The target is a bacterial DUF3127 domain-containing protein, and the binder is a nanobody.

Target sequence: MEFSGKIIAVLSPKSGVGKATGNEWKAQEYVIESHEQYPKRMCFEVFGGDKIQQFNIQLNEEITVSFDIDARQWQDRWFNSIRAWKVERETTGGLSSPATNVTYTSTPQPSPTNTPEFTQGDANDDLPF

Starting nanobody: QVQLVESGGGSVQAGGSLRLSCAASGSTDYTYDYGWFRQAPGKEREGVAALSIIEDELYYADSVKGRFTVSLDNAKNTVYLQMNSLKPEDTALYYCAAARAYGPGGLYVGAYNYWGQGTQVTVSA

The predicted pose of the binder on its target:
């Protein structure tokens, strides 16, 4: 399962030493928000110090998270687990879409930049330029 | 995925002791919680003892507190159930169970995804 969007929260890591095992464990939670018209948010976990360091997820990053879901019972309730196993990053930041040039008004306005609906004709090319 | 194989079951007189073992193999990248469950004829499967790694807790059913001890040998990936002062009502098929460690585990059947085949324990009066 995959979820793409912007990292909007990096929560404090948790760690401990297993009472029965003596092994160290580490986990960290993050929140990612989608770019849909009605954005969705997913809180997900990275388990393991090595994976936390390898994925190196930072606030405001644009990523695609591959994750597994699971559920466990506690008393008469169930709770979900959302655990990342892969993180992918796009190689292009938004290229300057120069506020080409004929920025009028139809989007909420900053200073004159482009009008987004006029670029739909570039359907084959999502390059920010 | 983890595979679980129980051993150490058998017949014993009341007041006796048994040690069950559960060898865990497979899975490369996960820490697991473990539990012991039992099912007597005509009854539902019930939790006996469990280890929760994230919560750093041990759980015991009231009926076995002070008599049973759950432990894990991390070097061998083997979980144990030491059963002392056994009673005829402890007679059941004993199952080892595991789940990926997240949140609390406890003695709930629904908290575990992986199950062994079970080992029979019979306690005669």
């Amino acid at each position: 399962m995959e979820f793409s969007g912007k990292i909007i929260a990096v929560l404090s890591p948790k760690s401990g030493v297993g009472k029965a095992t003596g092994n160290e464990w580490k986990a960290q939670e993050y929140v990612i928000e989608s770019h849909e018209q009605y954005p969705k948010r997913m809180c997900f976990e990275v388990f393991g110090g090595d994976k936390i360091q390898q994925f190196n997820i930072q606030l405001n990053e644009e990523i695609t998270v591959s994750f597994d879901i699971d559920a466990r019972q506690w008393q008469d309730r169930w709770f979900n687990s959302i655990r990342a196993w892969k993180v992918e990053r796009e190689t292009t930041g938004g290229l300057s879409s120069p506020a080409t040039n004929v920025t009028y008004t139809s989007t909420p306005q900053p200073s004159p930049t482009n009008t987004p609906e006029f670029t739909q004709g570039d359907a084959n090319d999502d390059l920010p330029f | 995925q983890v595979q679980l194989v129980e051993s150490g079951g058998g017949s014993v007189q009341a007041g006796g002791s048994l040690r069950l073992s559960c060898a865990a193999s497979g899975s490369t990248d996960y820490t697991y919680d473990y539990g012991w469950f039992r099912q007597a004829p005509g009854k539902e499967r019930e939790g006996v003892a469990a280890l929760s790694i994230i919560e750093d807790e041990l759980y015991y059913a009231d009926s076995v507190k002070g008599r049973f001890t759950v432990s894990l040998d991390n070097a061998k990936n083997t979980v144990y159930l030491q059963m002392n002062s056994l009673k005829p009502e402890d007679t059941a098929l004993y199952y080892c169970a595991a789940a990926r460690a997240y949140g609390p585990g406890g003695l709930y059947v629904g908290a575990y995804n992986y199950w062994g085949q079970g080992t029979q324990v019979t306690v005669s009066a």

The site is a surface of strands and loops, mixing aromatic residues (W25, F47, W74, F79) with charged ones (D68, D70, R72, R83). Numbering runs sequentially along each chain, with no antibody scheme. Every structure and effect on binding here comes from computation, not experiment. Each step edits the best design so far, the incumbent.

## Step 1: positions 108 and 113

In CDR3, Y108 rests on target Q73, W74 and Q75, and N113 hydrogen-bonds to target D70. Do Y to I at position 108 and N to K at position 113 make a stronger or weaker predicted binder?

A weaker one, with no reliable pose. Losing the broad ring, the hydrogen bond or both may be responsible.

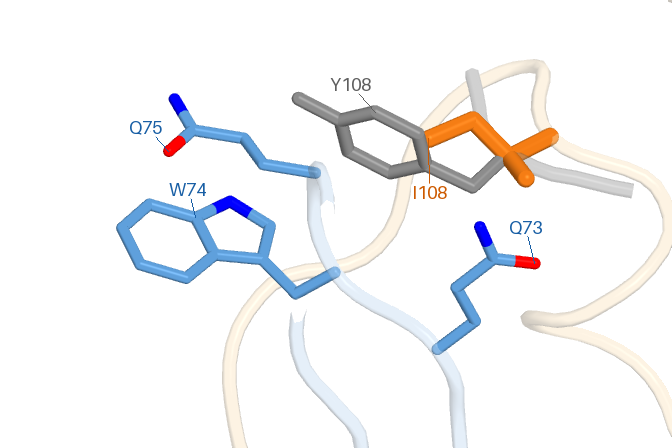
Y to I at position 108 beside target Q73, W74 and Q75; old side chains are gray, new ones orange and target residues blue. Each close-up shows one of several predicted models, with close polar atoms joined by dashes; the discussion ignores those that don't recur across predictions.

## Step 2: positions 102 and 110

CDR3's Y102 lies against target D70, R72, F79 and S81, while G110 makes backbone hydrogen bonds with target Q73. Are Y to T at position 102 and G to L at position 110 predicted to strengthen or weaken binding?

To weaken it. The model finds no convincing placement; threonine may be too small to replace the ring, or leucine may crowd the loop.

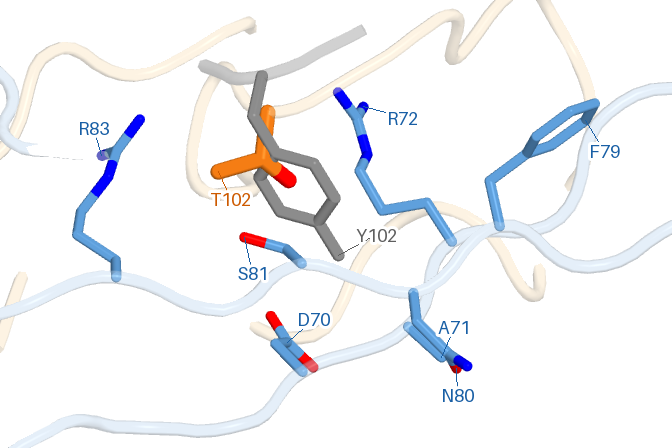
Y to T at position 102, with target D70, R72, F79 and S81.

## Step 3: positions 58 and 108

CDR2's L58 has no steady contact, and Y108 covers target Q73 to Q75. How do L to F at position 58 and Y to Q at position 108 affect predicted affinity?

Not discernibly, so the incumbent stays. F58 reaches target A20, and Q108 gives up W74 but hydrogen-bonds to the Q75 backbone. Gains and losses may cancel.

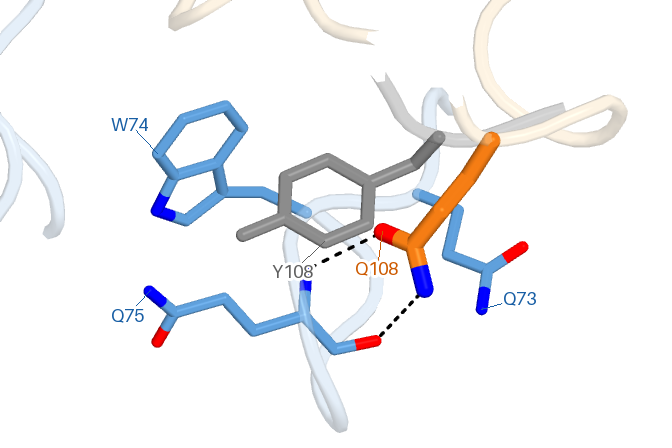
Y to Q at position 108, with target Q73, W74 and Q75.

## Step 4: positions 100 and 110

CDR3's R100 forms a salt bridge with target D68, close to target R83, and G110 bonds to target Q73. Is the predicted binder stronger or weaker with R to D at position 100 and G to Q at position 110?

Much weaker, and its pose is uncertain. Aspartate would probably repel D68, though the glutamine may also contribute.

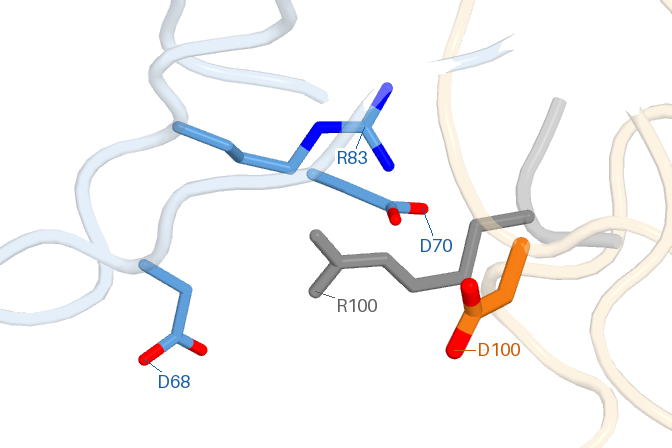
R to D at position 100, overlaid on the earlier pose, with target D68, D70 and R83.

## Step 5: positions 99 and 104

In CDR3, A99 grazes target R72, and P104 sits against target W74 and F79. Should A to F at position 99 and P to E at position 104 strengthen or weaken modelled binding?

They weaken it sharply, leaving no dependable pose. Glutamate likely suits the aromatic patch poorly, and phenylalanine may not fit.

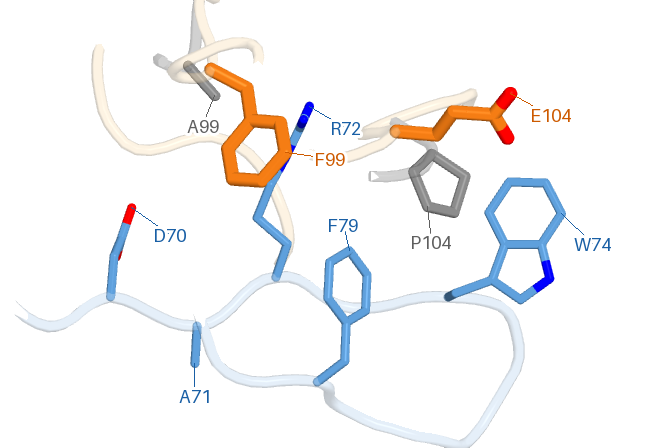
A to F at position 99 and P to E at position 104, overlaid on the earlier pose, with target R72, W74 and F79.

## Step 6: positions 30 and 54

CDR1's Y30 brushes target D68 and R83, and CDR2's I54 packs against target W25 and F47. What do Y to D at position 30 and I to R at position 54 do to predicted affinity?

It rises greatly, and both edits carry forward. D30 forms a salt bridge with R83. R54 keeps the aromatic packing and pairs with target E45, despite R83's positive charge nearby. Either new bridge could explain the gain.

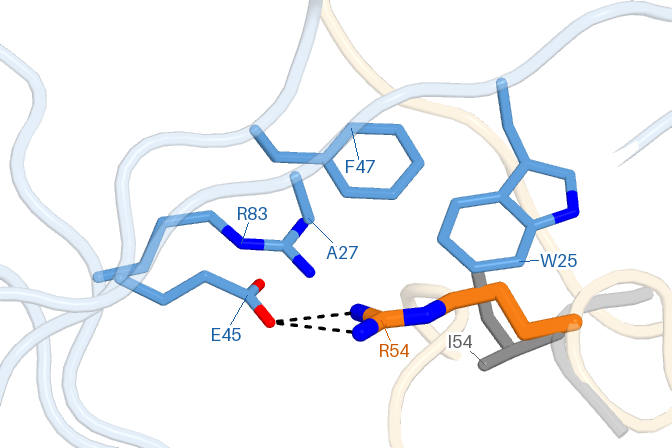
I to R at position 54, with target W25, E45, F47 and R83.

## Step 7: positions 99, 110 and 111

A99 now packs against target R72, while the backbones of G110 and A111 bond to target Q73 and R72 respectively. Do A to V at position 99, G to P at position 110 and A to S at position 111 give a stronger or weaker predicted binder?

A far weaker one. V99 still meets R72, and S111 bonds to the Q73 backbone. P110, which has no backbone NH to donate, only grazes Q73, and binder Y59 leaves target W74. These contacts do not single out a cause.

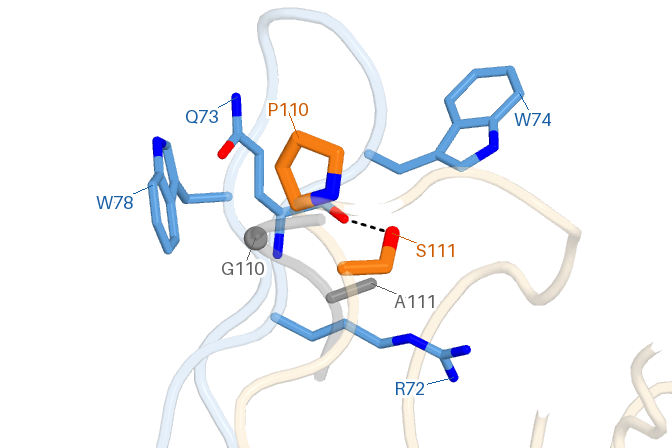
G to P at position 110 and A to S at position 111, with target R72, Q73 and W74.

## Step 8: positions 102 and 105

Y102 now contacts target E45, S81 and R72; CDR3's G105 skims target R72 to W74. Are Y to Q at position 102 and G to F at position 105 expected to strengthen or weaken binding?

To weaken it greatly. Q102 keeps only S81, F105 adds no real packing, and binder G110 loses its bonds to Q73, suggesting a displaced loop.

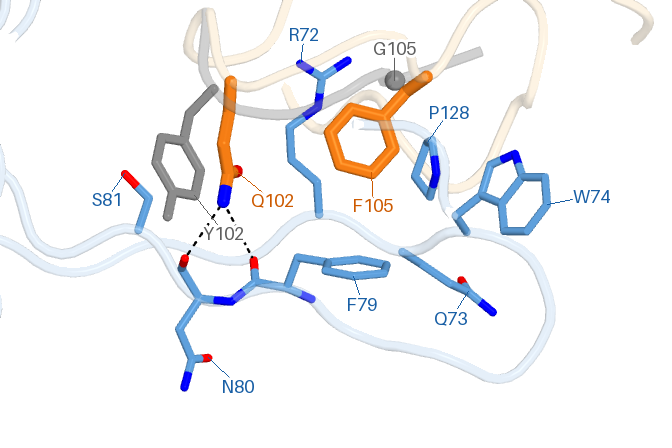
Y to Q at position 102 and G to F at position 105, with target R72, W74 and S81.

## Step 9: positions 99 and 110

A99 touches target R72, and G110 bonds to target Q73. How does predicted affinity respond to A to V at position 99 and G to P at position 110 alone?

It falls steeply, with no trustworthy pose. The loss in step 7 therefore does not require S111.

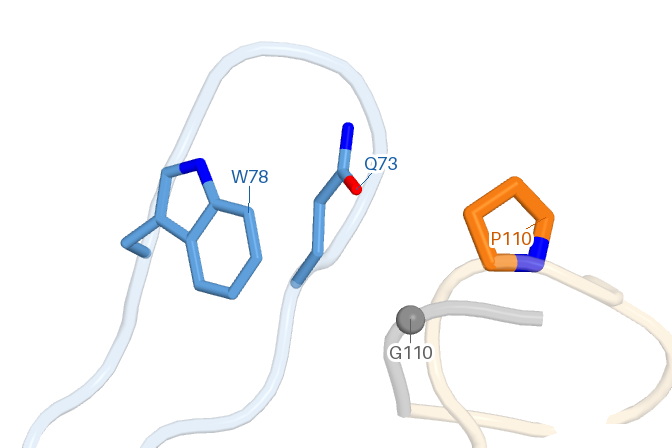
G to P at position 110, with target Q73 and W78.

## Step 10: positions 32, 105 and 111

CDR1's Y32 has no steady contact, G105 skims target R72 to W74, and A111 bonds to R72. Is the modelled binder stronger or weaker with Y to Q at position 32, G to F at position 105 and A to S at position 111?

Far weaker, without a credible pose. F105, shared with step 8, may be too bulky.

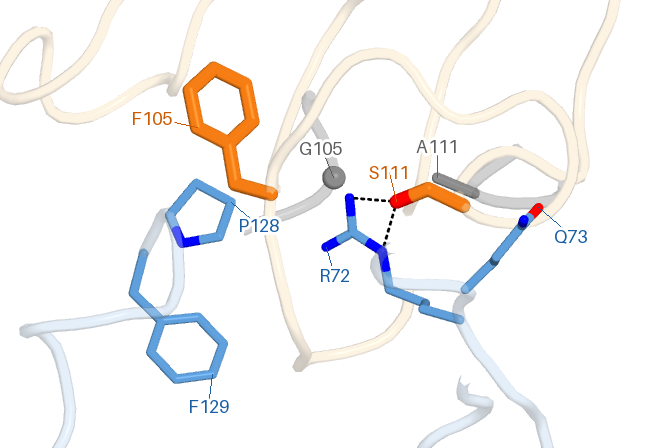
G to F at position 105 and A to S at position 111, with target R72 and Q73.

## Step 11: positions 32, 110 and 111

Y32 still lacks a steady partner, while G110 and A111 bond to target Q73 and R72. Are Y to Q at position 32, G to P at position 110 and A to S at position 111 predicted to strengthen or weaken binding?

To strengthen it, and all three are kept. Q32 packs against target F47 as binder T31 leaves it, and S111 hydrogen-bonds to R72 and the Q73 backbone. These gains may offset the bonds P110 gives up. Proline here evidently depends on the accompanying edits.

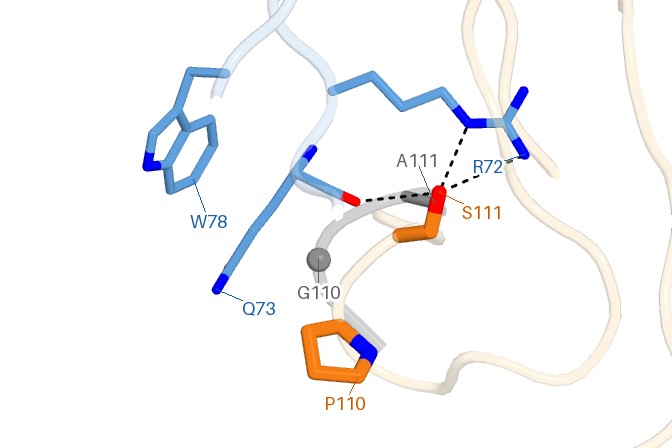
G to P at position 110 and A to S at position 111, with target R72, Q73 and W78.

## Step 12: positions 112 to 114

In CDR3, Y112 grazes target R72, N113 hydrogen-bonds to target D70, and Y114 brushes D70. What happens to computed affinity with Y to T at position 112, N to L at position 113 and Y to R at position 114?

It drops greatly, and no pose is convincing. Leucine cannot make the side-chain bond to D70, and the tyrosines may support the loop.

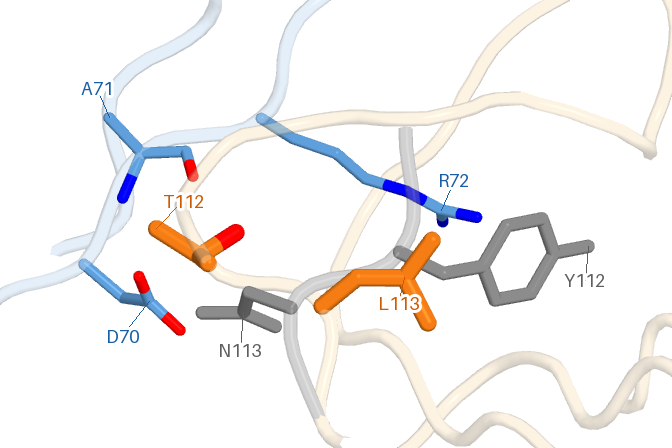
Y to T at position 112 and N to L at position 113, overlaid on the earlier pose, with target D70 and R72.

## Step 13: positions 102 and 105

Y102 now only grazes target R72, F79, S81 and R83, and G105 skims R72 and W74. On this incumbent, do Y to Q at position 102 and G to F at position 105 yield a stronger or weaker predicted binder?

A much weaker one, with no reliable placement. Such light contacts do not explain the loss; loop shape might.

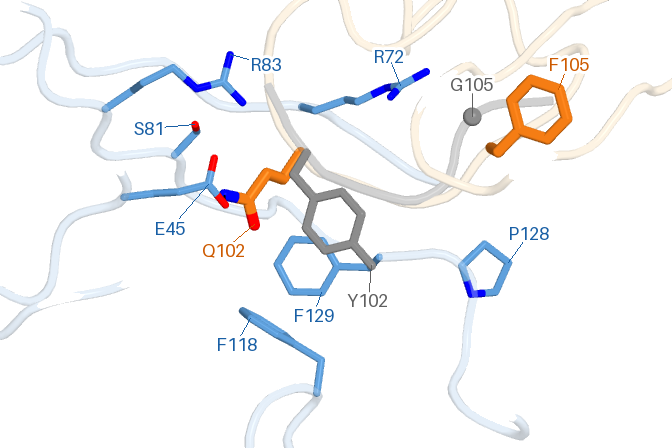
Y to Q at position 102 and G to F at position 105, with target R72, S81 and R83.

## Step 14: positions 33, 54 and 105

CDR1's D33 pairs with target R72, R54 pairs with target E45, and G105 skims R72 and W74. Should D to W at position 33, R to K at position 54 and G to L at position 105 strengthen or weaken modelled binding?

They weaken it severely, leaving the pose unresolved. Tryptophan cannot form the salt bridge, lysine lacks arginine's flat tip, and leucine adds bulk; any could matter.

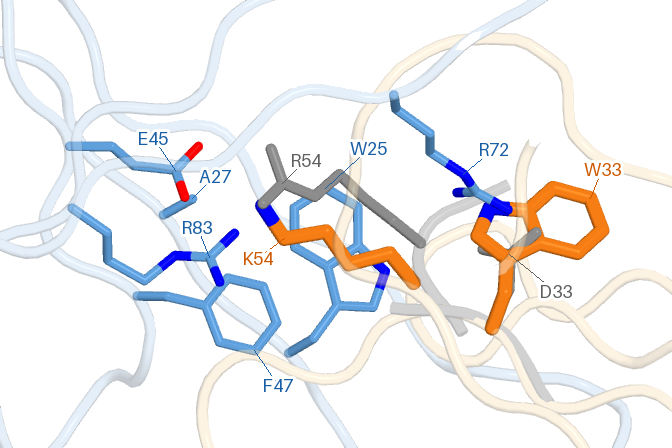
D to W at position 33 and R to K at position 54, overlaid on the earlier pose, with target E45, F47 and R72.

## Step 15: positions 101 and 110

CDR3's A101 nestles against target D70 and R72, and P110 grazes target Q73. How do A to R at position 101 and P to F at position 110 change predicted affinity?

It decreases greatly, with no dependable pose. Both add bulk, and arginine may also repel R72.

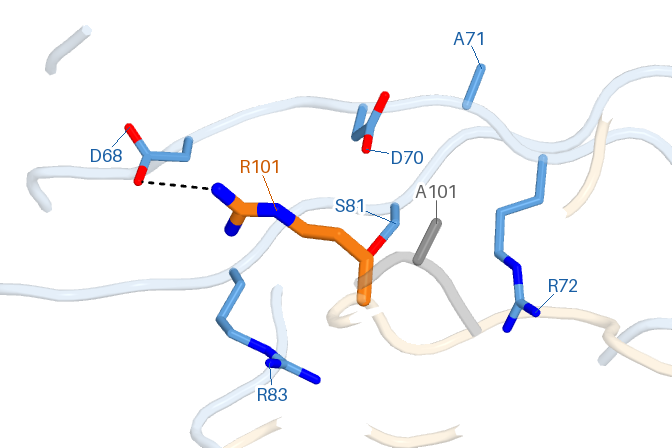
A to R at position 101, with target D70, R72 and R83.

## Step 16: positions 30 and 54

D30 and R54 form salt bridges with target R83 and E45 respectively, and both touch target F47. Is the predicted binder stronger or weaker after D to Y at position 30 and R to F at position 54?

Far weaker, and not convincingly docked. Aromatic rings can form neither bridge, a likely reason.

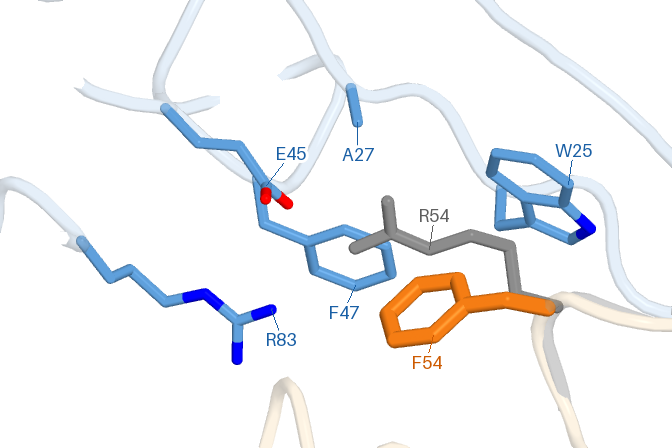
R to F at position 54, with target W25, E45 and F47.

## Step 17: positions 53 and 54

CDR2's I53 brushes target T21 and W25, while R54 spans target W25, F47 and E45. Are I to V at position 53 and R to Y at position 54 expected to strengthen or weaken binding?

To weaken it greatly, with no credible pose. The valine is a modest change, so the missing charge at 54 seems the likelier cause.

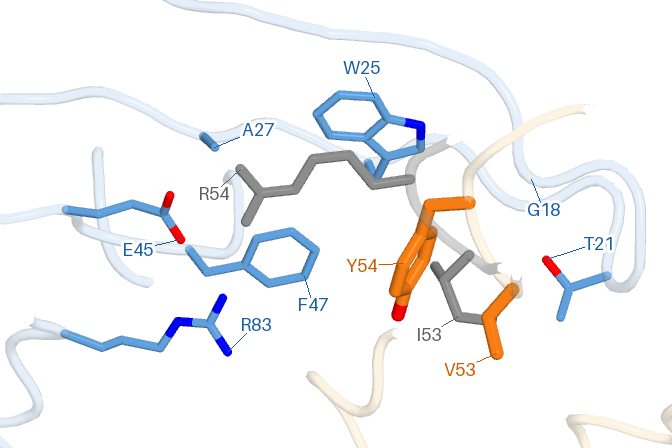
I to V at position 53 and R to Y at position 54, with target W25, E45 and F47.

## Step 18: positions 57 and 99

CDR2's E57 has no steady contact, and A99 packs against target R72. What do E to K at position 57 and A to V at position 99 do to predicted affinity?

It increases, and both are kept. K57 only grazes target T21, and V99 stays on R72. Binder D56 gains a hydrogen bond to T21, and P104 one to R72, suggesting a subtle repositioning. V99 and P110, unfavorable together earlier, are tolerated alongside Q32 and K57.

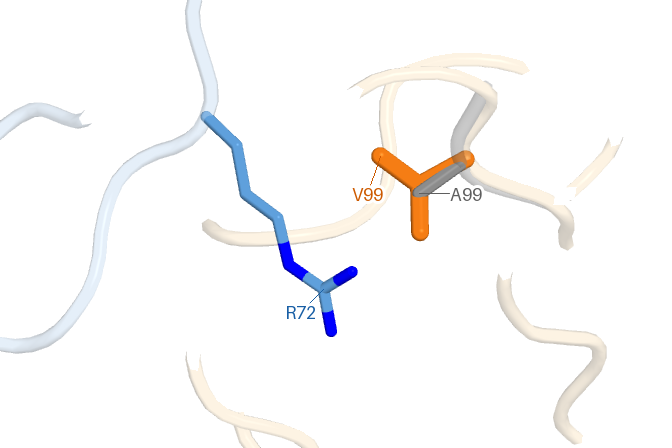
A to V at position 99, with target R72.

## What the target wants

The design from step 18 is the best overall, predicted to bind far better than the start, with a confidently modelled interface.

Final nanobody: QVQLVESGGGSVQAGGSLRLSCAASGSTDDTQDYGWFRQAPGKEREGVAALSIREDKLYYADSVKGRFTVSLDNAKNTVYLQMNSLKPEDTALYYCAAVRAYGPGGLYVPSYNYWGQGTQVTVSA

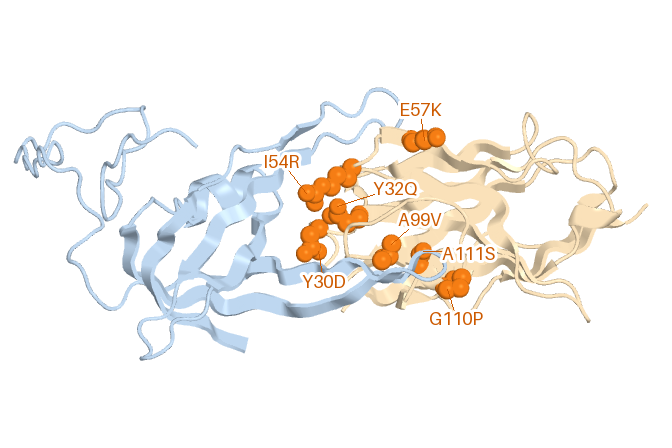
The final complex, with the target pale blue, the binder pale orange and side chains changed from the start as orange spheres.

The predictions favor matched charges: binder D29 with target K51, D30 with R83, D33 with R72, R100 with D68, and R54 with E45. Arginine at 54 also packs against target W25 and F47, with binder Q32 sharing F47, while binder D56 grips the target's G18 to T21 loop.

In CDR3, they favor compact residues at 99 and 101 against target R72, proline at 104 against W74 and F79, and hydrogen-bonding side chains at 111 and 113 for Q73 and D70. Tyrosine is worth keeping at 102, whereas 108 tolerates glutamine alongside F58.

They disfavor removing salt bridges and adding bulk at 101 or 105. Because edits come in groups, these preferences remain inferences, and positions 99 and 110 show how much the surrounding sequence can matter.